The site on this translation initiation factor from Myxococcia poses a mixed chemical problem. Long, positively charged arginine and lysine side chains border a stretch of strand and loop rich in glycine, alanine and glutamine, so a binder must accommodate charge, small nonpolar groups and polar amides together. All structures and effects described here are computed predictions, and no binding has been measured.

Target sequence: MADPPSKPGNNPFAKLAALRGSLPLGEPKGPAAQAPVEPVDPVAALLSRKVVVRRERKGRGGKTVTVVQWPDGAEAAALDALARELRKGLGTAAQREETSIAVQGDIADRVAAWLAGRGAARIVRGD

Starting binder: SFEIPGKFKNIEEAVDFLKEVIEEILEENPEDTWKDVLMYDEELADKIDEIREKNGFTNEQIADIYDILFEEAQ

Predicted starting complex, target first:
Amino acid sequence: MADPPSKPGNNPFAKLAALRGSLPLGEPKGPAAQAPVEPVDPVAALLSRKVVVRRERKGRGGKTVTVVQWPDGAEAAALDALARELRKGLGTAAQREETSIAVQGDIADRVAAWLAGRGAARIVRGD
Amino acid sequence: SFEIPGKFKNIEEAVDFLKEVIEEILEENPEDTWKDVLMYDEELADKIDEIREKNGFTNEQIADIYDILFEEAQ
């Protein structure tokens, strides 16, 4: 690789990493002939499992919130990471509870659609 | 304090306004906590949605507003 020092401004596609012949995304390492290494991504692992999206009424006055629940359990760090993505993706409050994420608002349809777009394999509606 | 004053210059100004809204909601709902209002109060959520529309804030900026307000609850 002929690597003269680059100007800081000539990396507009660093996130795409101009891979030739293997992965178009961001890891320009080694030979491209191999199958992609399966990433260890705790959010992706969480979304490969069954997830239930339902509404719940909470507090005085019966405020409706959306709950994303993992019946088989979930690691706290993975839930925290996903809650952060949900907050940014939806522009709402979202917080981890034991094995679930509470999302502000009566938006179960939006949450389920967002999860599907993020790669959730099996979403079940529990409302 | 329930009326949205024009446009904000940045999310920090919106946060300052929303703190006052939360304080008024808590005065009217003394059993609630700051977190309860942030997660579950529909009036606050409606205000934040209105701020988003009036200011053209992105979802990431709205998430930052919520994150800052949740830190105040700590």

In the starting complex, binder M39 in helix 2 lies against target A93, A94, Q95, A102 and V103. Binder R52 in helix 3 hydrogen-bonds to the backbone of target G91, and D67 in helix 4 pairs with target R87. Residues below belong to the binder unless assigned to the target. Each variant is made from, and compared with, the template: the best design so far.

The D41N/E42P/A45S/R52E variant is predicted to bind the target worse and is dropped. In the template, E42 rests against target K63, while D41 and A45 only graze the site. The variant has no reliable placement, but proline may disturb helix 3, and glutamate cannot donate the hydrogen bond that R52 gives target G91.

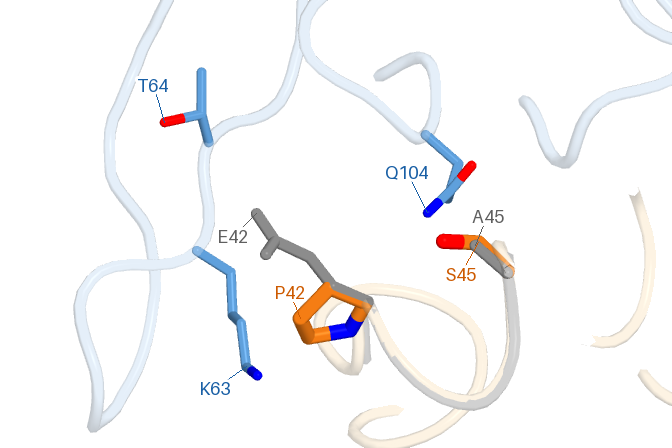
E42P and A45S, overlaid on the template's pose near target K63, T64 and Q104, with old side chains gray, new ones orange and target residues blue. Only one of the repeated predictions is pictured each time, with dashes for its possible hydrogen bonds; the text goes by what most predictions agree on, which may be fewer bonds.

If the binder undergoes Y40G/R52L/Y66I/D67N, its complex is expected to form far less readily, so the template stands. The changes remove side chains that engage target K58, V65 and E97 (Y40), G91 (R52), T92 and A93 (Y66), and R87 (D67). No dependable binding geometry emerges, and the loss cannot be assigned to one change.

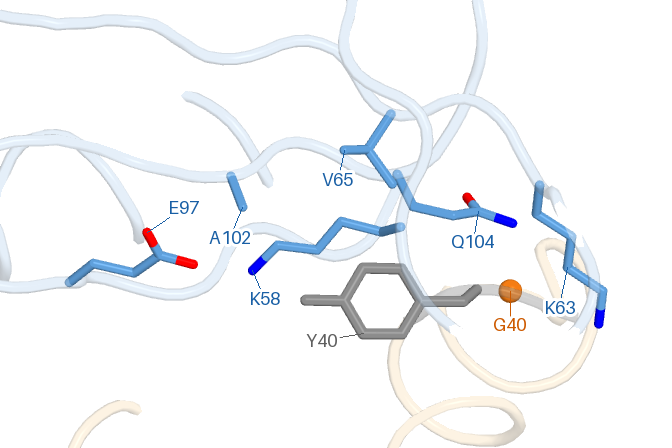
Y40G with target K58, V65 and E97.

For the K35G/Y40L/A45M/F70Y variant, the modelled interface binds better, and this design becomes the template. L40 trades the tyrosine's contacts for target R60 and K63, plausibly along their hydrocarbon stems. The longer M45 reaches target Q104, which also gains hydrogen bonds from the backbone of L38 and M39. Y70 stays against target Q95, and position 35 makes no lasting contact. A better-seated helix 2 may explain the gain, although no change is isolated.

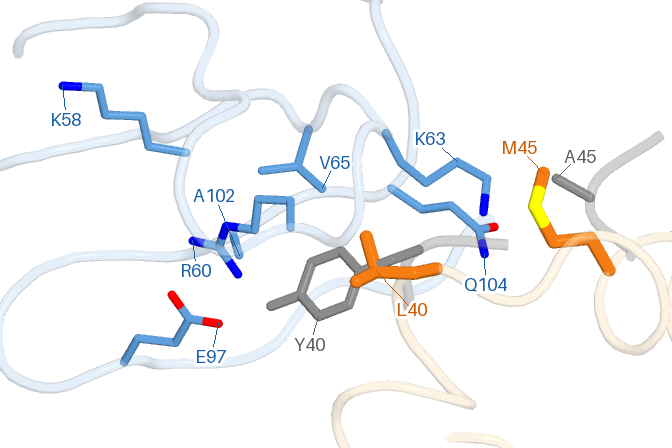
Y40L and A45M with target R60, K63, V65 and Q104.

The D32L/E71D variant is predicted to bind far better and is kept. Neither position holds a steady target contact before or after, so direct contacts do not explain the large gain. Elsewhere, M39 and Y70 draw onto the target strand: M39 regains its starting contact with target Q95, while Y70 meets target A94 and hydrogen-bonds to target Q95.

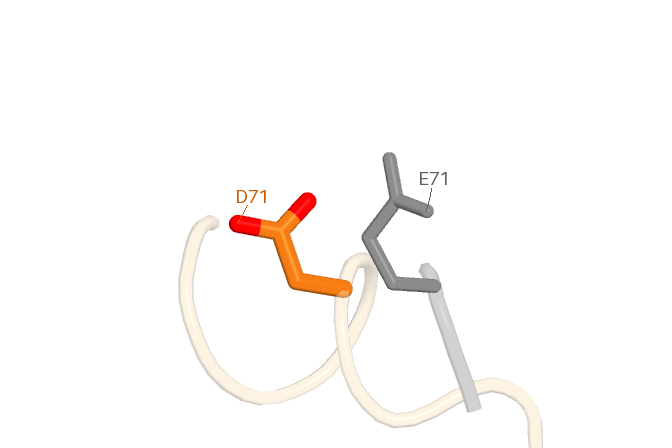
E71D, with no target residue near enough to draw.

With M45H/I62L, the complex is expected to form far less readily, and the changes are discarded. H45 still meets target Q104, but L62 only brushes target G91, where isoleucine sat closely. The bond from the L38 backbone to target Q104 disappears, as do the contacts of M39 with target Q95 and L40 with target K63. Altered side-chain shapes appear to shift the wider interface.

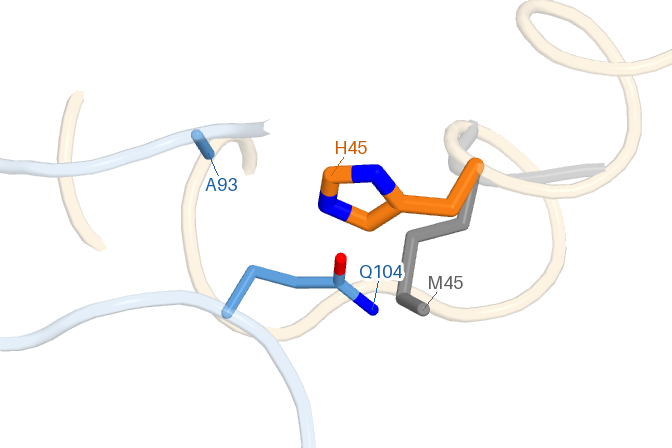
M45H with target A93 and Q104.

For the L38H/Y70H variant, predicted binding is far worse, and the template is unchanged. L38 binds target Q104 through its backbone, whereas Y70 lies across target R87, A94 and Q95. The variant cannot be placed with confidence. Histidine, shorter and more polar than tyrosine, may fail to cover that surface and reach target Q95.

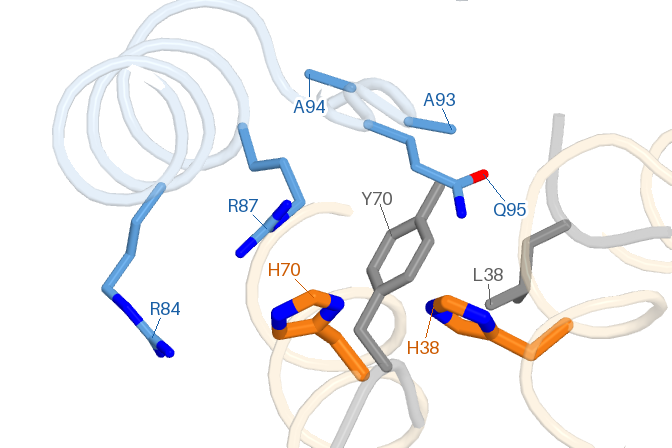
Y70H and L38H with target R87, A93, A94 and Q95.

The I48V/E50K variant binds better in the prediction and becomes the template. Both positions lie in helix 3 without persistent target contacts, which leaves the gain unexplained. It comes despite added positive charge on a binder facing a basic site, so net charge alone is a poor guide.

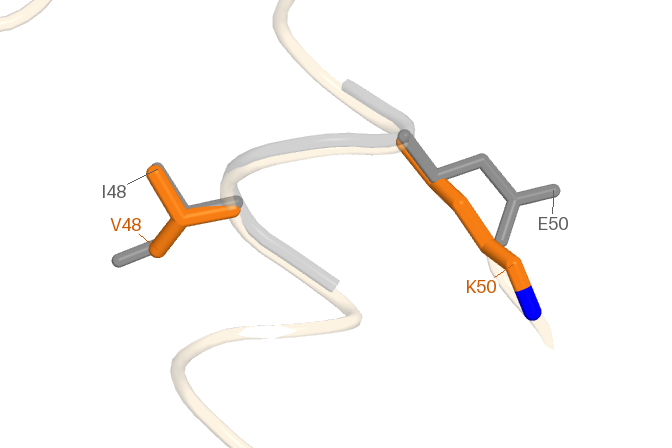
I48V and E50K, with no target residue near enough to draw.

If the binder takes on N59W/A63N, its complex is predicted to form far less readily, and neither change is kept. In the template's helix 4, N59 sits against target G91 and A63 against target R87 and K88. Both replacements are larger and may crowd this close approach, although the variant yields no trustworthy pose to confirm it.

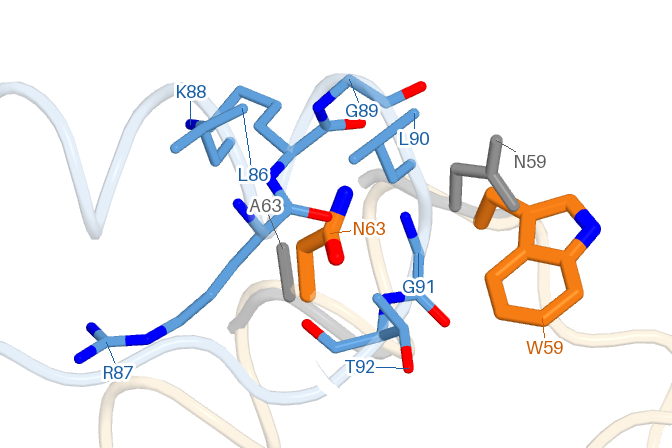
N59W and A63N, overlaid on the template's pose near target R87, K88, G89 and G91.

For the E42P/D67E variant, the computed interface binds far worse, so the template stays. D67 forms salt bridges with target R84 and R87, whereas E67 merely leans on the former. A salt bridge that D71 by now makes with target R84 is also lost, along with the hydrogen bond from Y70 to target Q95, and P42 scarcely reaches target K63. Glutamate preserves the charge, but its extra methylene probably misplaces the carboxylate.

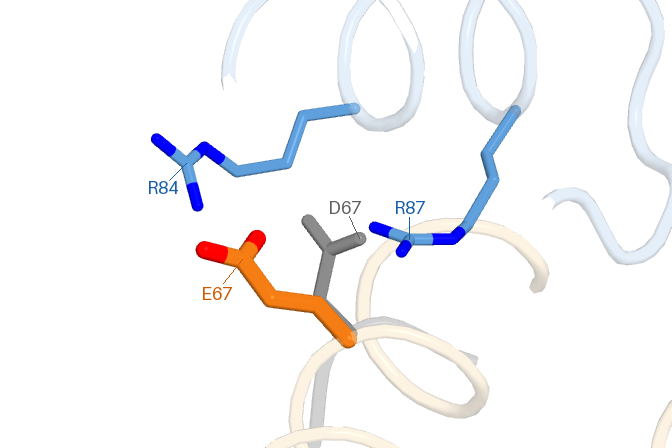
D67E with target R84 and R87.

The L40F/D71N variant is predicted to bind far worse and is dropped. N71 lacks the charge that pairs D71 with target R84, and a rigid phenyl ring may fit less well than leucine against target R60 and K63. The variant's position on the target is uncertain, and either change could be responsible.

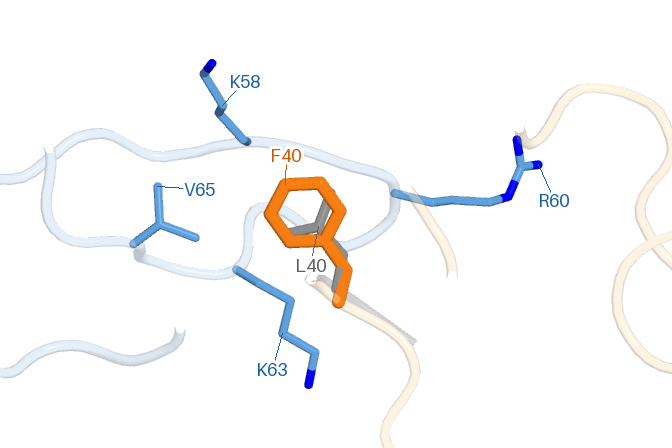
L40F with target K58, R60, K63 and V65.

After R52E/N59H, the complex is expected to form far less readily, and the template is retained. H59 touches target L90 as well as G91, but E52 loses the hydrogen bond to the target G91 backbone and finds no other partner. Placing an acid where a backbone carbonyl needs a donor is a plausible cause.

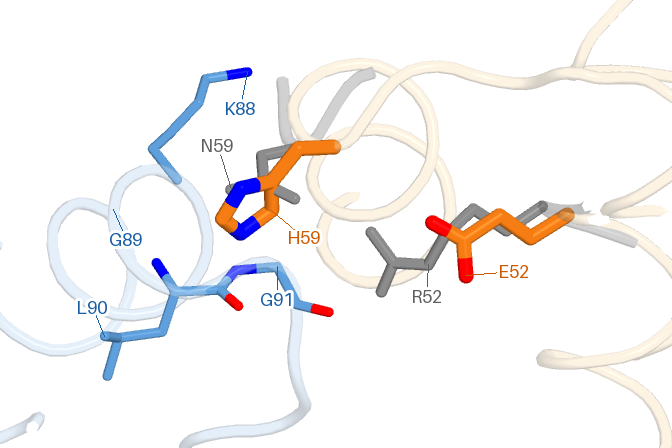
N59H and R52E with target G89, L90 and G91.

For the E42D/N59P variant, the modelled interface binds far worse, and the changes are set aside. D42 gains a salt bridge with target K63, yet P59 leaves target G91 and R52 loses its hydrogen bond there. Proline may reshape this end of helix 4, at a cost that the new ion pair does not offset.

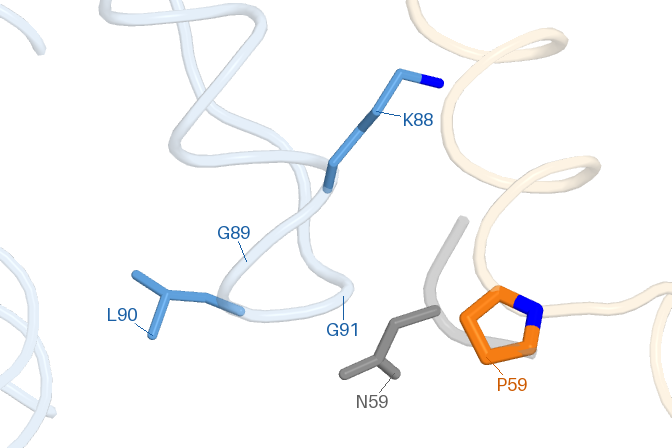
N59P with target K88, G89, L90 and G91.

The L38F/D71E variant binds far worse in the prediction and is not kept. F38 preserves the backbone bond to target Q104 and adds contact with target A93, but Y70 comes away from target R87 and A93, and M39 from target V65. E71 no longer forms a salt bridge with target R84. The new ring may compete with Y70 for space, and the longer acid may be poorly positioned.

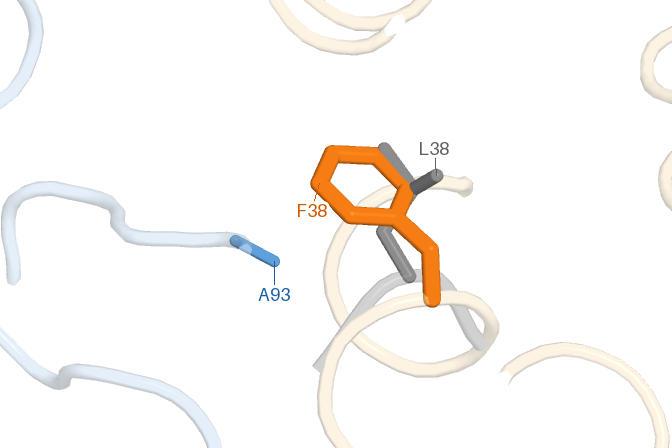
L38F with target A93.

If the binder undergoes R52H/D71H, its complex is predicted to form far less readily, leaving the template in place. No reliable pose is found. Histidine probably lacks both the reach of R52 toward the target G91 backbone and the negative charge that D71 offers target R84.

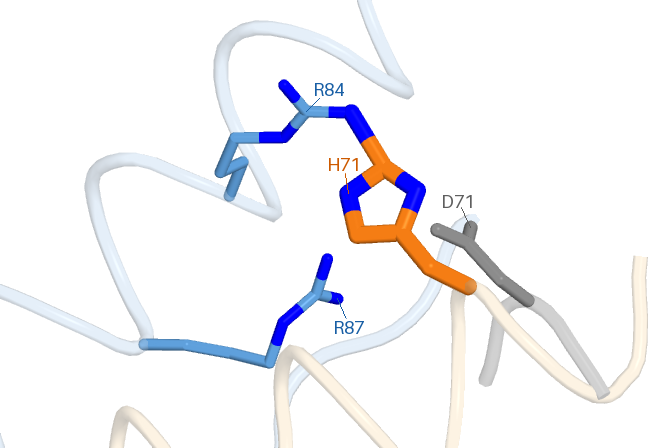
D71H with target R84 and R87.

For the L40M/E42I/I62L/Y70M variant, computed binding is far worse, and the design is discarded. The changes span the interface, from target R60 and K63 (L40 and E42) through target G91 (I62) to the target strand beneath Y70. Methionine has neither the ring nor the hydroxyl of tyrosine, but without a credible placement the separate effects remain unresolved.

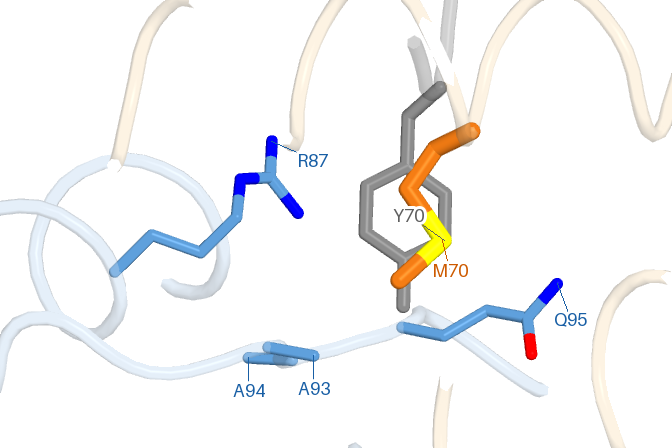
Y70M with target R87, A93, A94 and Q95.

The I11P/A63G variant is predicted to bind better and is kept. Position 11 in helix 1 has no steady target contact, and G63 touches target R87 and K88 more lightly than alanine does. Its neighbours gain, however: N59 recovers its starting hydrogen bond to the target G89 backbone, E60 bonds backbone to backbone with target K88, and D64 forms a salt bridge with that lysine. Removing the methyl group may let helix 4 approach more closely, although a contribution from P11 cannot be excluded.

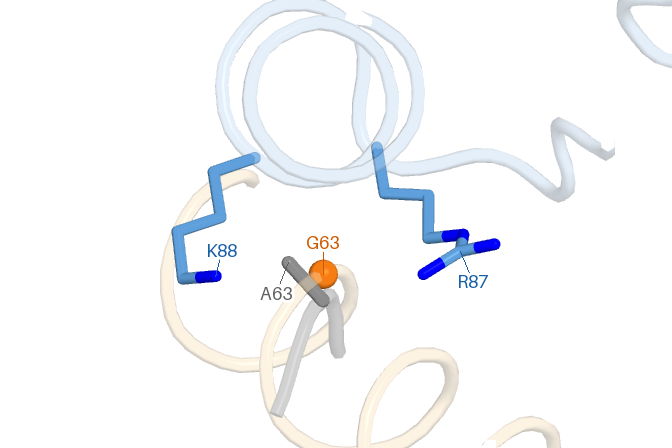
A63G with target R87 and K88.

This last template is the best design overall, with a confidently modelled interface and far better predicted binding than the start. It carries I11P/D32L/K35G/Y40L/A45M/I48V/E50K/A63G/F70Y/E71D.

Final binder: SFEIPGKFKNPEEAVDFLKEVIEEILEENPELTWGDVLMLDEELMDKVDKIREKNGFTNEQIGDIYDILYDEAQ

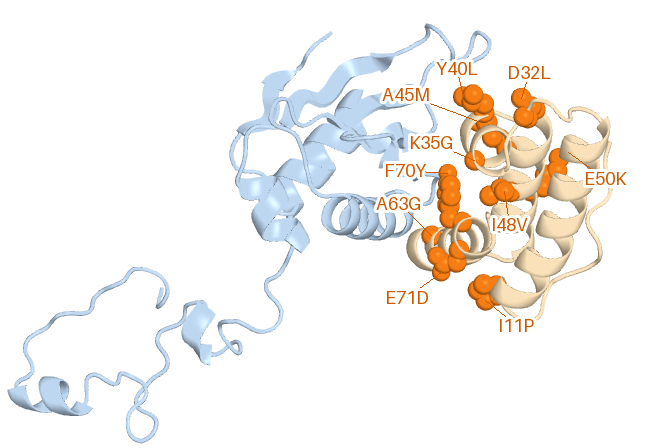
The whole final complex, with the target pale blue, the binder pale orange and side chains that differ from the start as orange spheres.

The predictions favor a binder that covers the target's strands with nonpolar and aromatic side chains. M39 lies at the centre, Y66 and Y70 cover target R87 and A93, and Y70 adds a hydrogen bond to target Q95. M45 and the L38 backbone hold target Q104, while aliphatic L40 lies along target R60 and K63. At the backbone of target K88 to G91, they favor a long donor at 52, asparagine at 59, isoleucine at 62 and minimal bulk at 63. Short acids face the target's basic helix: D64 and D67 pair with target K88, and D67 also with target R87. Aspartate appears preferred at 71 too, although its bridge to target R84 is seen only in an intermediate template.

The predictions disfavor replacing R52 or Y70, lengthening or neutralizing the acids at 67 and 71, and introducing rings at 38, 40 or 59, proline at 42 or leucine at 62. Because every variant combines changes, each of these single-position preferences is an inference.